# Reading a nanobody interface, one substitution at a time

The target is a response regulatory domain-containing protein from Comamonadaceae: MSLRLMIVDDSRMSRLILQGLILQTHPQWTIVHASSGEEALQLVRENPVDLVSMDFNMAGMNGLEAALALREILPAVPIAILTANVQAAVQGRIEEAGMVFIAKPITASAAAQLAALAGA

The starting binder is a nanobody: QWQLVESGGGLVQAGGSLRLSCTASGFTGSIGNVGWYRQTAGNEREWVAFIAFNGRAYYADSVKGRFTISRDNAKNTVYLQMNSLKPEDTAVYYCAASPRGRGSEHHWGQGTPVTVSS

Modelled complex:
Amino acid sequence: MSLRLMIVDDSRMSRLILQGLILQTHPQWTIVHASSGEEALQLVRENPVDLVSMDFNMAGMNGLEAALALREILPAVPIAILTANVQAAVQGRIEEAGMVFIAKPITASAAAQLAALAGA
Amino acid sequence: QWQLVESGGGLVQAGGSLRLSCTASGFTGSIGNVGWYRQTAGNEREWVAFIAFNGRAYYADSVKGRFTISRDNAKNTVYLQMNSLKPEDTAVYYCAASPRGRGSEHHWGQGTPVTVSS
Repeated sequence: MSLRLMIVDDSRMSRLILQGLILQTHPQWTIVHASSGEEALQLVRENPVDLVSMDFNMAGMNGLEAALALREILPAVPIAILTANVQAAVQGRIEEAGMVFIAKPITASAAAQLAALAGA
Repeated sequence: QWQLVESGGGLVQAGGSLRLSCTASGFTGSIGNVGWYRQTAGNEREWVAFIAFNGRAYYADSVKGRFTISRDNAKNTVYLQMNSLKPEDTAVYYCAASPRGRGSEHHWGQGTPVTVSS
């Protein structure tokens, strides 16, 4: 099954690493890249997506703000927020917002956790 | 075409319980992620709870500890168990769901009214 994953991260290198890990096990997936929360919100109007990976720390709109805005458009799309900050308070804020917490670094394990949310 | 059907709403006294169901009708595949939302007259729908395909569940702060979301994949059904209901929980409750792996193809149910009397 071909899925459309949007990767939102202001680091191009981080997006390419996650893309590479996903495509190793799901070569049929389409990857949509966004470099900011604002770009992500524009792209989903033109590009249907099935899963969102959202970096927490971005300039401008942070990952949680962007995820909340995306939820209004995409009520049945899982949104995972990726962060190196594993403090319980941060994880709690993410989960209280209805988002899935995934710890960085971006590894094969993190990619597998992300893919499992879409049923892969 | 397949449809989402909510059920289980009704009138209940404060402190009581209701169990809502969200079932895919006419669908032969697996349901993916499911969100529950509620709406009062004149307001936008607000998120209540979410369950990922892998079973991880998340709740709005206003319902945490009182509501439990669960899924029965064999029945393509998601449940919202609502305990310790308050008059503030009065709303029309909707589920939004999609086929597994096709989150952009979401459907909304028709809504099931819940009234909590004091």

The site centers on the target's Pro75 to Pro78 loop, flanked by its Pro48 to Asp50 loop, the stretch from Glu95 to Val100, and the chain's end around Leu117. The binder surrounds target Pro75 with Tyr37, Ala96, His106 and Trp108, while its CDR3 backbone hydrogen-bonds to target Val49 and Asp50.

Every structure and every effect on binding here comes from computation, with nothing measured at the bench. Numbering runs sequentially along each chain and follows no antibody scheme. Each variant is built on, and compared with, the best design so far, called the current lead.

## 1. Phe53Tyr

Binder Phe53, in CDR2, rests against target Gly119. So, Phe53Tyr: good idea or bad idea for binding?

Neither, really. Predicted binding holds about steady, and the starting design remains the current lead. The tyrosine only grazes target Leu117 and Gly119, and its hydroxyl appears to find no partner.

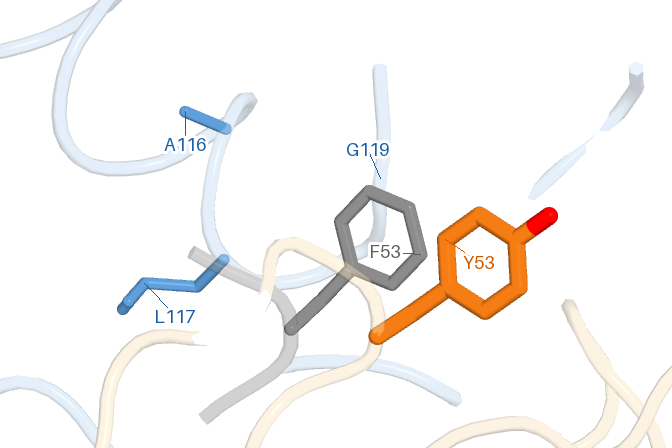
Phe53Tyr near target Ala116, Leu117 and Gly119, with the old side chain gray, the new one orange and target residues blue. These views use one predicted model apiece and draw its polar contacts as dashes; the discussion ignores those that don't recur across predictions.

## 2. Tyr59Asn

Binder Tyr59, also in CDR2, brushes target Glu95. Which direction does binding move with Tyr59Asn?

Upward, by prediction, and this variant becomes the current lead. The smaller asparagine makes only glancing contact with target Glu95 and Glu96, too little to explain the gain.

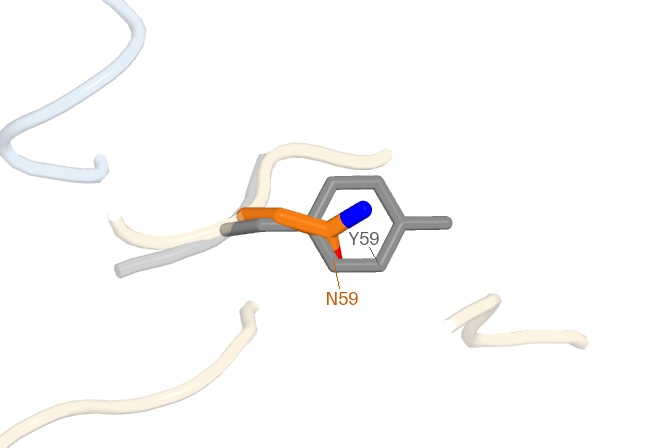
Tyr59Asn, with no target residue close enough to be drawn.

## 3. Ala96Gln

In CDR3, binder Ala96 sits against target Pro75. Would Ala96Gln likely compromise the binder's hold?

Yes, the predicted hold is far weaker, and alanine stays. The variant cannot be placed reliably on the target. The aromatic cluster around that proline probably leaves room for a methyl group but not for glutamine.

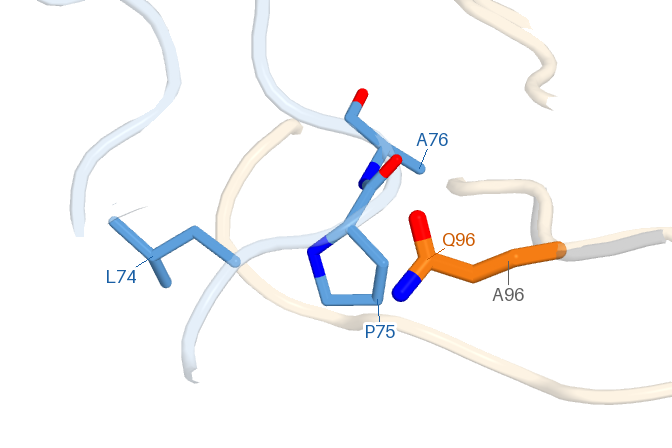
Ala96Gln laid onto the earlier design's pose, beside target Leu74, Pro75 and Ala76.

## 4. Phe50Trp

The ring of binder Phe50, in CDR2, lies against target Ala76 and Pro78. What is the expected affinity change for Phe50Trp?

A large decrease, so phenylalanine stays. No trustworthy bound arrangement emerges. Both residues are aromatic, but tryptophan's double ring may be too bulky this close to the target loop.

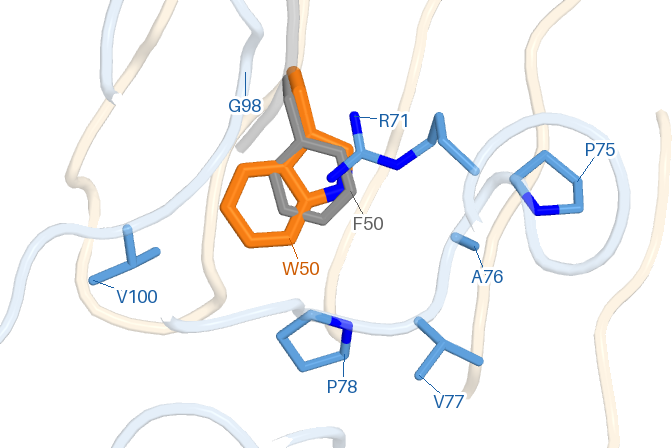
Phe50Trp among target Arg71, Pro75 to Pro78, Gly98 and Val100.

## 5. Arg56Trp

In the current lead, CDR2's Arg56 forms a salt bridge with target Glu95. Is Arg56Trp a good idea or a bad one?

A bad one: predicted binding drops, and the substitution is set aside. Tryptophan leans on target Val100 and Leu117, but the salt bridge goes, as does another between binder Lys64 and target Glu96. The added hydrophobic contact apparently cannot make up for losing a positive charge near these acidic residues.

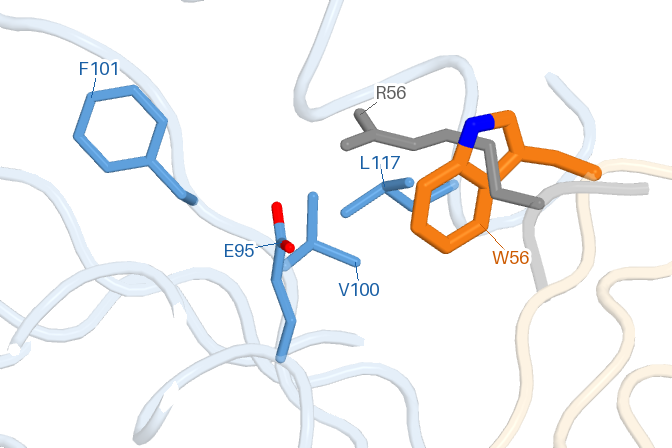
Arg56Trp with target Glu95, Val100, Phe101 and Leu117.

## 6. His106Tyr

Binder His106, in CDR3, is one of the rings touching target Pro75. Which way does His106Tyr move binding?

Sharply downward in the prediction, so the current lead stands. The modelled complex is too uncertain for its contacts to be read, though a longer ring may fit poorly around the proline.

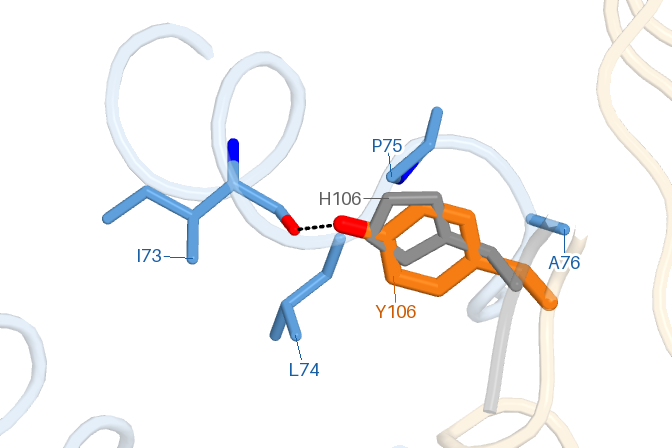
His106Tyr beside target Ile73, Leu74, Pro75 and Ala76.

## 7. Gly103Trp

Binder Gly103, in CDR3, hydrogen-bonds through its backbone to target Asp50. Is Gly103Trp likely to loosen the binder's grip?

Yes, the computed loss is large, and glycine stays. The variant finds no convincing position on the target. Where the backbone approaches so closely, a bulky side chain could force the loop to rearrange.

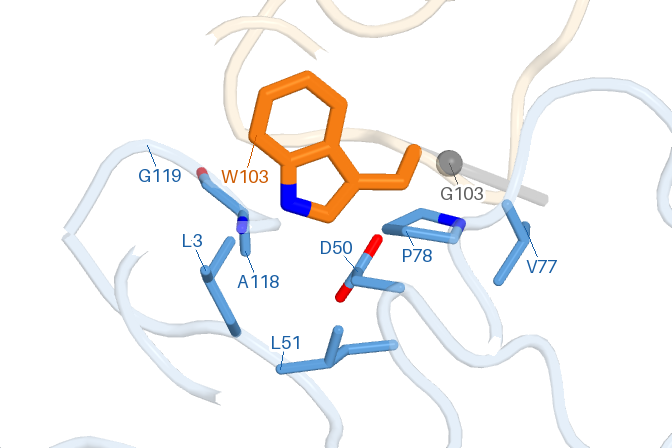
Gly103Trp amid target Leu3, Asp50, Val77, Pro78 and Ala118.

## 8. Arg102Val

Next door in CDR3, Arg102 also makes a backbone hydrogen bond to target Asp50. What affinity change should we expect from Arg102Val?

A steep predicted fall, so arginine is kept. There is no dependable structure to inspect. Valine has the same backbone atoms, but its branching close to the main chain may disfavor the loop shape that presents them, and the lost charge could matter too.

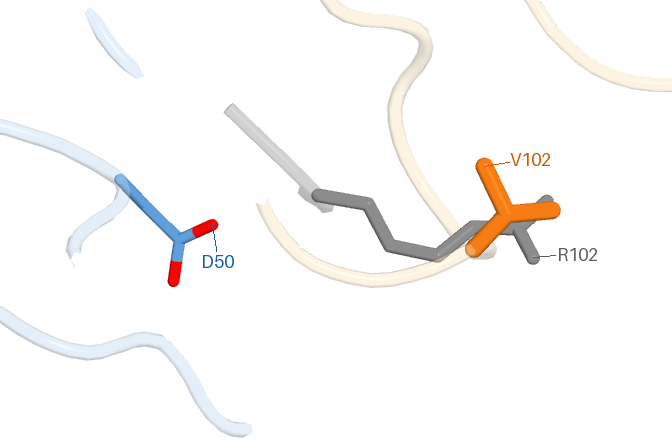
Arg102Val laid onto the earlier design's pose, near target Asp50.

## 9. Gly103Asn

Return to binder Gly103 and its backbone bond to target Asp50. How about Gly103Asn: good or bad for binding?

Bad; modelled binding drops, and the current lead is unchanged. Asparagine keeps that bond, adds one to the backbone of target Asp50, and presses against target Asp50, Val77 and Pro78. However, binder Ser104 loses its backbone bond to target Val49, suggesting that the loop shifts to accommodate a side chain.

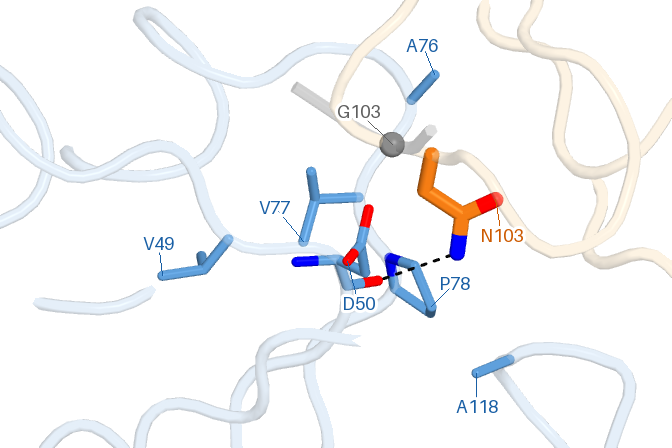
Gly103Asn with target Val49, Asp50, Val77 and Pro78.

## 10. Ala97Phe

The binder's Ala97, in CDR3, just reaches target Ala76. Where does binding go with Ala97Phe?

A long way down, by prediction, and alanine stays. No reliable binding geometry is found. Light contact need not mean spare room: the ring may crowd the target loop or the binder's own CDR3.

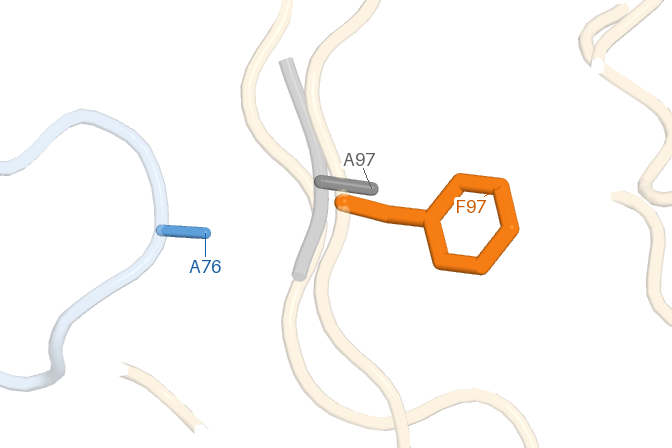
Ala97Phe next to target Ala76.

## 11. Ala52Met

Binder Ala52, in CDR2, skims target Leu117. Would Ala52Met compromise the hold on the target?

Unlikely; the hold is predicted to tighten, and this becomes the current lead. Methionine nestles against target Pro78 and Leu117. Elsewhere, binder Tyr37 gains contact with target Arg71, while binder Phe50 loses contact with target Pro78. A flexible hydrophobic chain plausibly fills space that alanine leaves empty.

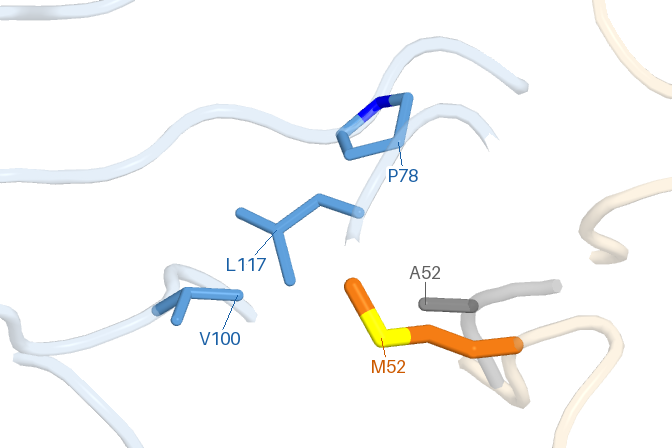
Ala52Met with target Pro78, Val100 and Leu117.

## 12. Tyr58Gln

CDR2's Tyr58 lies across target Glu95, Gly98 and Val100. What is the expected effect of Tyr58Gln on affinity?

A decrease, so tyrosine stays. Glutamine hydrogen-bonds to the backbone of target Met99, but the ring's packing disappears, along with the salt bridge from binder Lys64 to target Glu96. This surface seems better served by a broad ring than by a polar link.

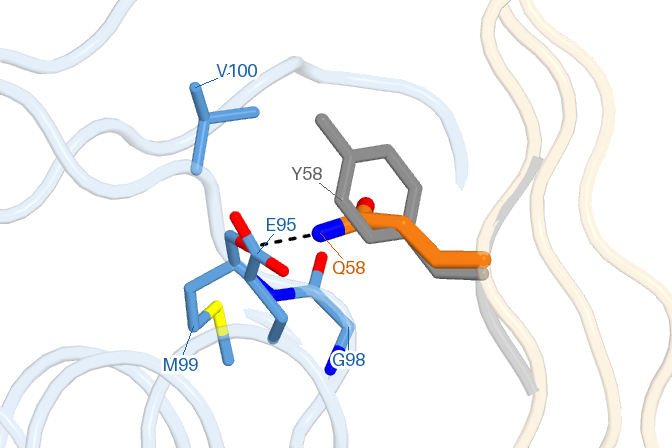
Tyr58Gln beside target Glu95, Gly98, Met99 and Val100.

## 13. Phe53Tyr

With Asn59 and Met52 in the binder, its Phe53 has no lasting contact with the target. Phe53Tyr in this setting: good idea or bad?

Good idea; predicted affinity rises, and Tyr53 joins the current lead. Tyrosine makes no lasting target contact either, although binder Trp47 now meets target Arg71. The benefit may be indirect, and the contacts leave its cause open. Notice that the same substitution is neutral in the starting design, so background can change the answer.

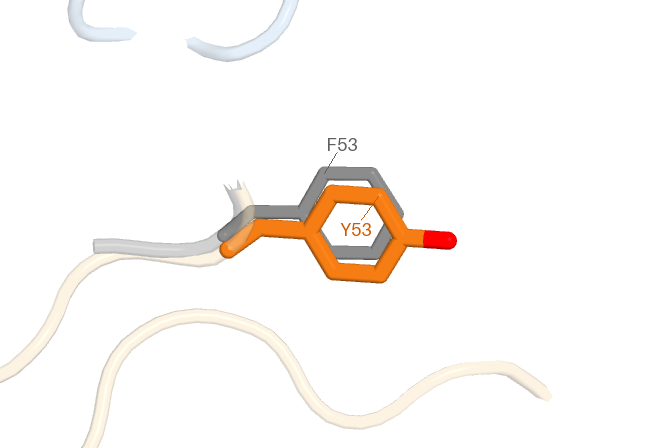
Phe53Tyr, with no target residue near enough to be shown.

## 14. Arg56Asn

Binder Arg56 now only brushes target Val100 and Leu117. In which direction does Arg56Asn take binding?

Far downward, the prediction says, and arginine stays. Asparagine has no persistent target contact, and binder Trp47 parts from target Arg71. These changes hardly account for so large a loss. Since tryptophan also fares worse here, arginine's charge may help even without a steady salt bridge.

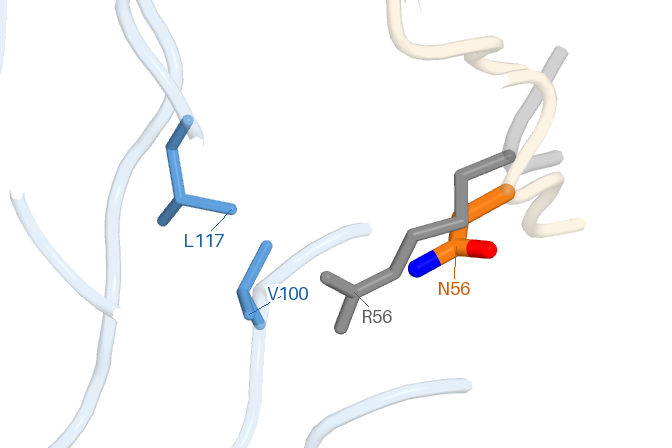
Arg56Asn near target Val100 and Leu117.

## 15. Gly103Arg

Binder Gly103 still offers its backbone to target Asp50. Would Gly103Arg likely weaken the hold?

Yes, severely in the model, and it is not carried forward. Arginine preserves the bond, lies against target Asp50, Pro78 and Ala118, and hydrogen-bonds to the target backbone at Leu117, Ala118 and Ala120. Binder Lys64 also gains packing against target Glu96. The added contacts do not explain the loss; perhaps the loop needs glycine's small size or backbone freedom.

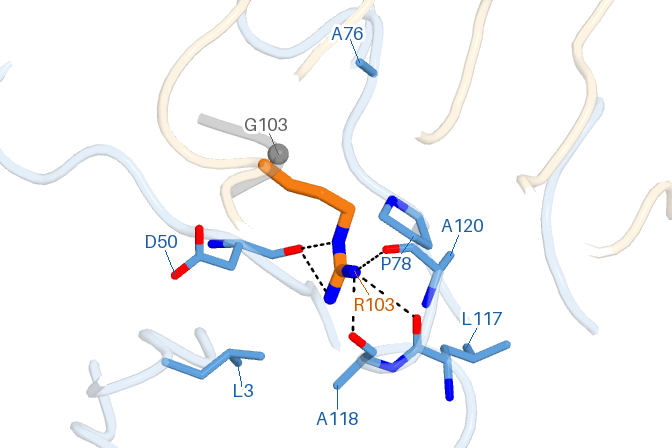
Gly103Arg among target Asp50, Pro78, Leu117, Ala118 and Ala120.

## 16. His106Tyr

Binder His106 continues to rest on target Pro75. What affinity change is expected from His106Tyr now that the binder carries Met52 and Tyr53?

A decrease, so histidine remains. This time the contacts can be read: tyrosine keeps touching target Pro75 and hydrogen-bonds to the backbone of target Ile73, while binder Arg102 reaches target Met1. None of this looks harmful, but losses in both backgrounds suggest that the smaller ring fits better.

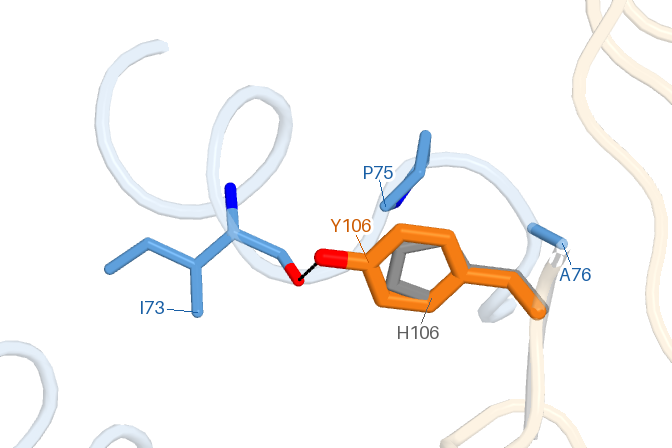
His106Tyr with target Ile73, Pro75 and Ala76.

## 17. Gly103Lys

Consider binder Gly103 again, its backbone bonded to target Asp50. Is Gly103Lys a good or a bad idea?

A bad idea; predicted binding falls a long way, and glycine stays. Lysine retains the bond, contacts target Asp50, Val77, Pro78 and Ala118, and hydrogen-bonds to that alanine's backbone. Binder Tyr37 loses contact with target Arg71. Aromatic, polar and charged replacements all do worse, which suggests that the loop's fit depends on glycine itself.

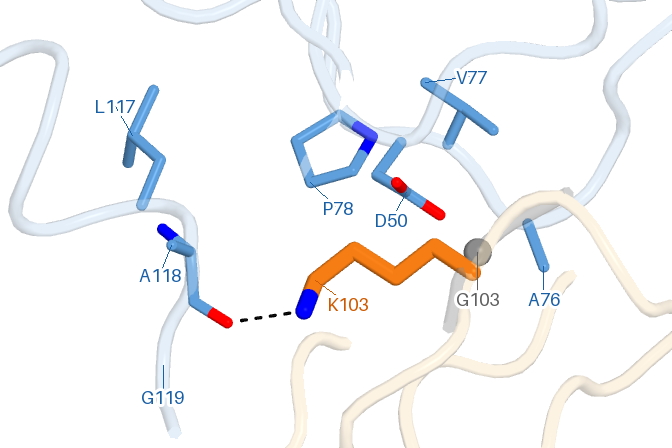
Gly103Lys amid target Asp50, Val77, Pro78 and Ala118.

## What does this target want from a binder?

The best design is variant 13, which carries Ala52Met, Phe53Tyr and Tyr59Asn and is predicted, in a confidently modelled complex, to bind far better than the start.

Its sequence is: QWQLVESGGGLVQAGGSLRLSCTASGFTGSIGNVGWYRQTAGNEREWVAFIMYNGRAYNADSVKGRFTISRDNAKNTVYLQMNSLKPEDTAVYYCAASPRGRGSEHHWGQGTPVTVSS

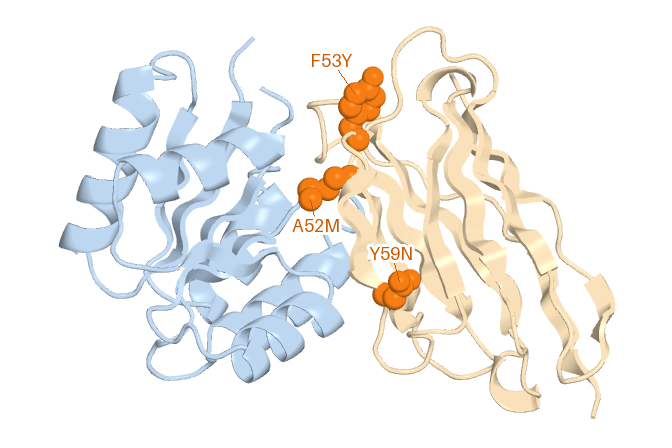
The whole final complex, with the target pale blue, the binder pale orange and the side chains that differ from the start as orange spheres.

The predictions favor a snug enclosure for target Pro75, made from the binder's small Ala96 and the rings of Tyr37, His106 and Trp108. Nearby, binder Phe50 covers target Ala76, binder Asn33 meets target Ala76 and Pro78, and the flexible, hydrophobic Met52 spans target Pro78 and Leu117. At target Asp50, they favor hydrogen bonds from a CDR3 that keeps Arg102, Gly103 and Ser104.

Along the target's Glu95 to Gly98 stretch, they favor broad rings at binder Trp47 and Tyr58, with positive charge nearby: Arg56 is retained, and Lys64 pairs with target Glu96. Binder Asn59 and Tyr53 help in this background without a clear direct contact to explain why.

The predictions argue against extra bulk at binder positions 50, 96, 97 and 106, and against giving up Gly103, the Tyr58 ring or the arginines at 56 and 102. Added contacts alone are a poor guide here, since several variants gain them and still lose predicted affinity.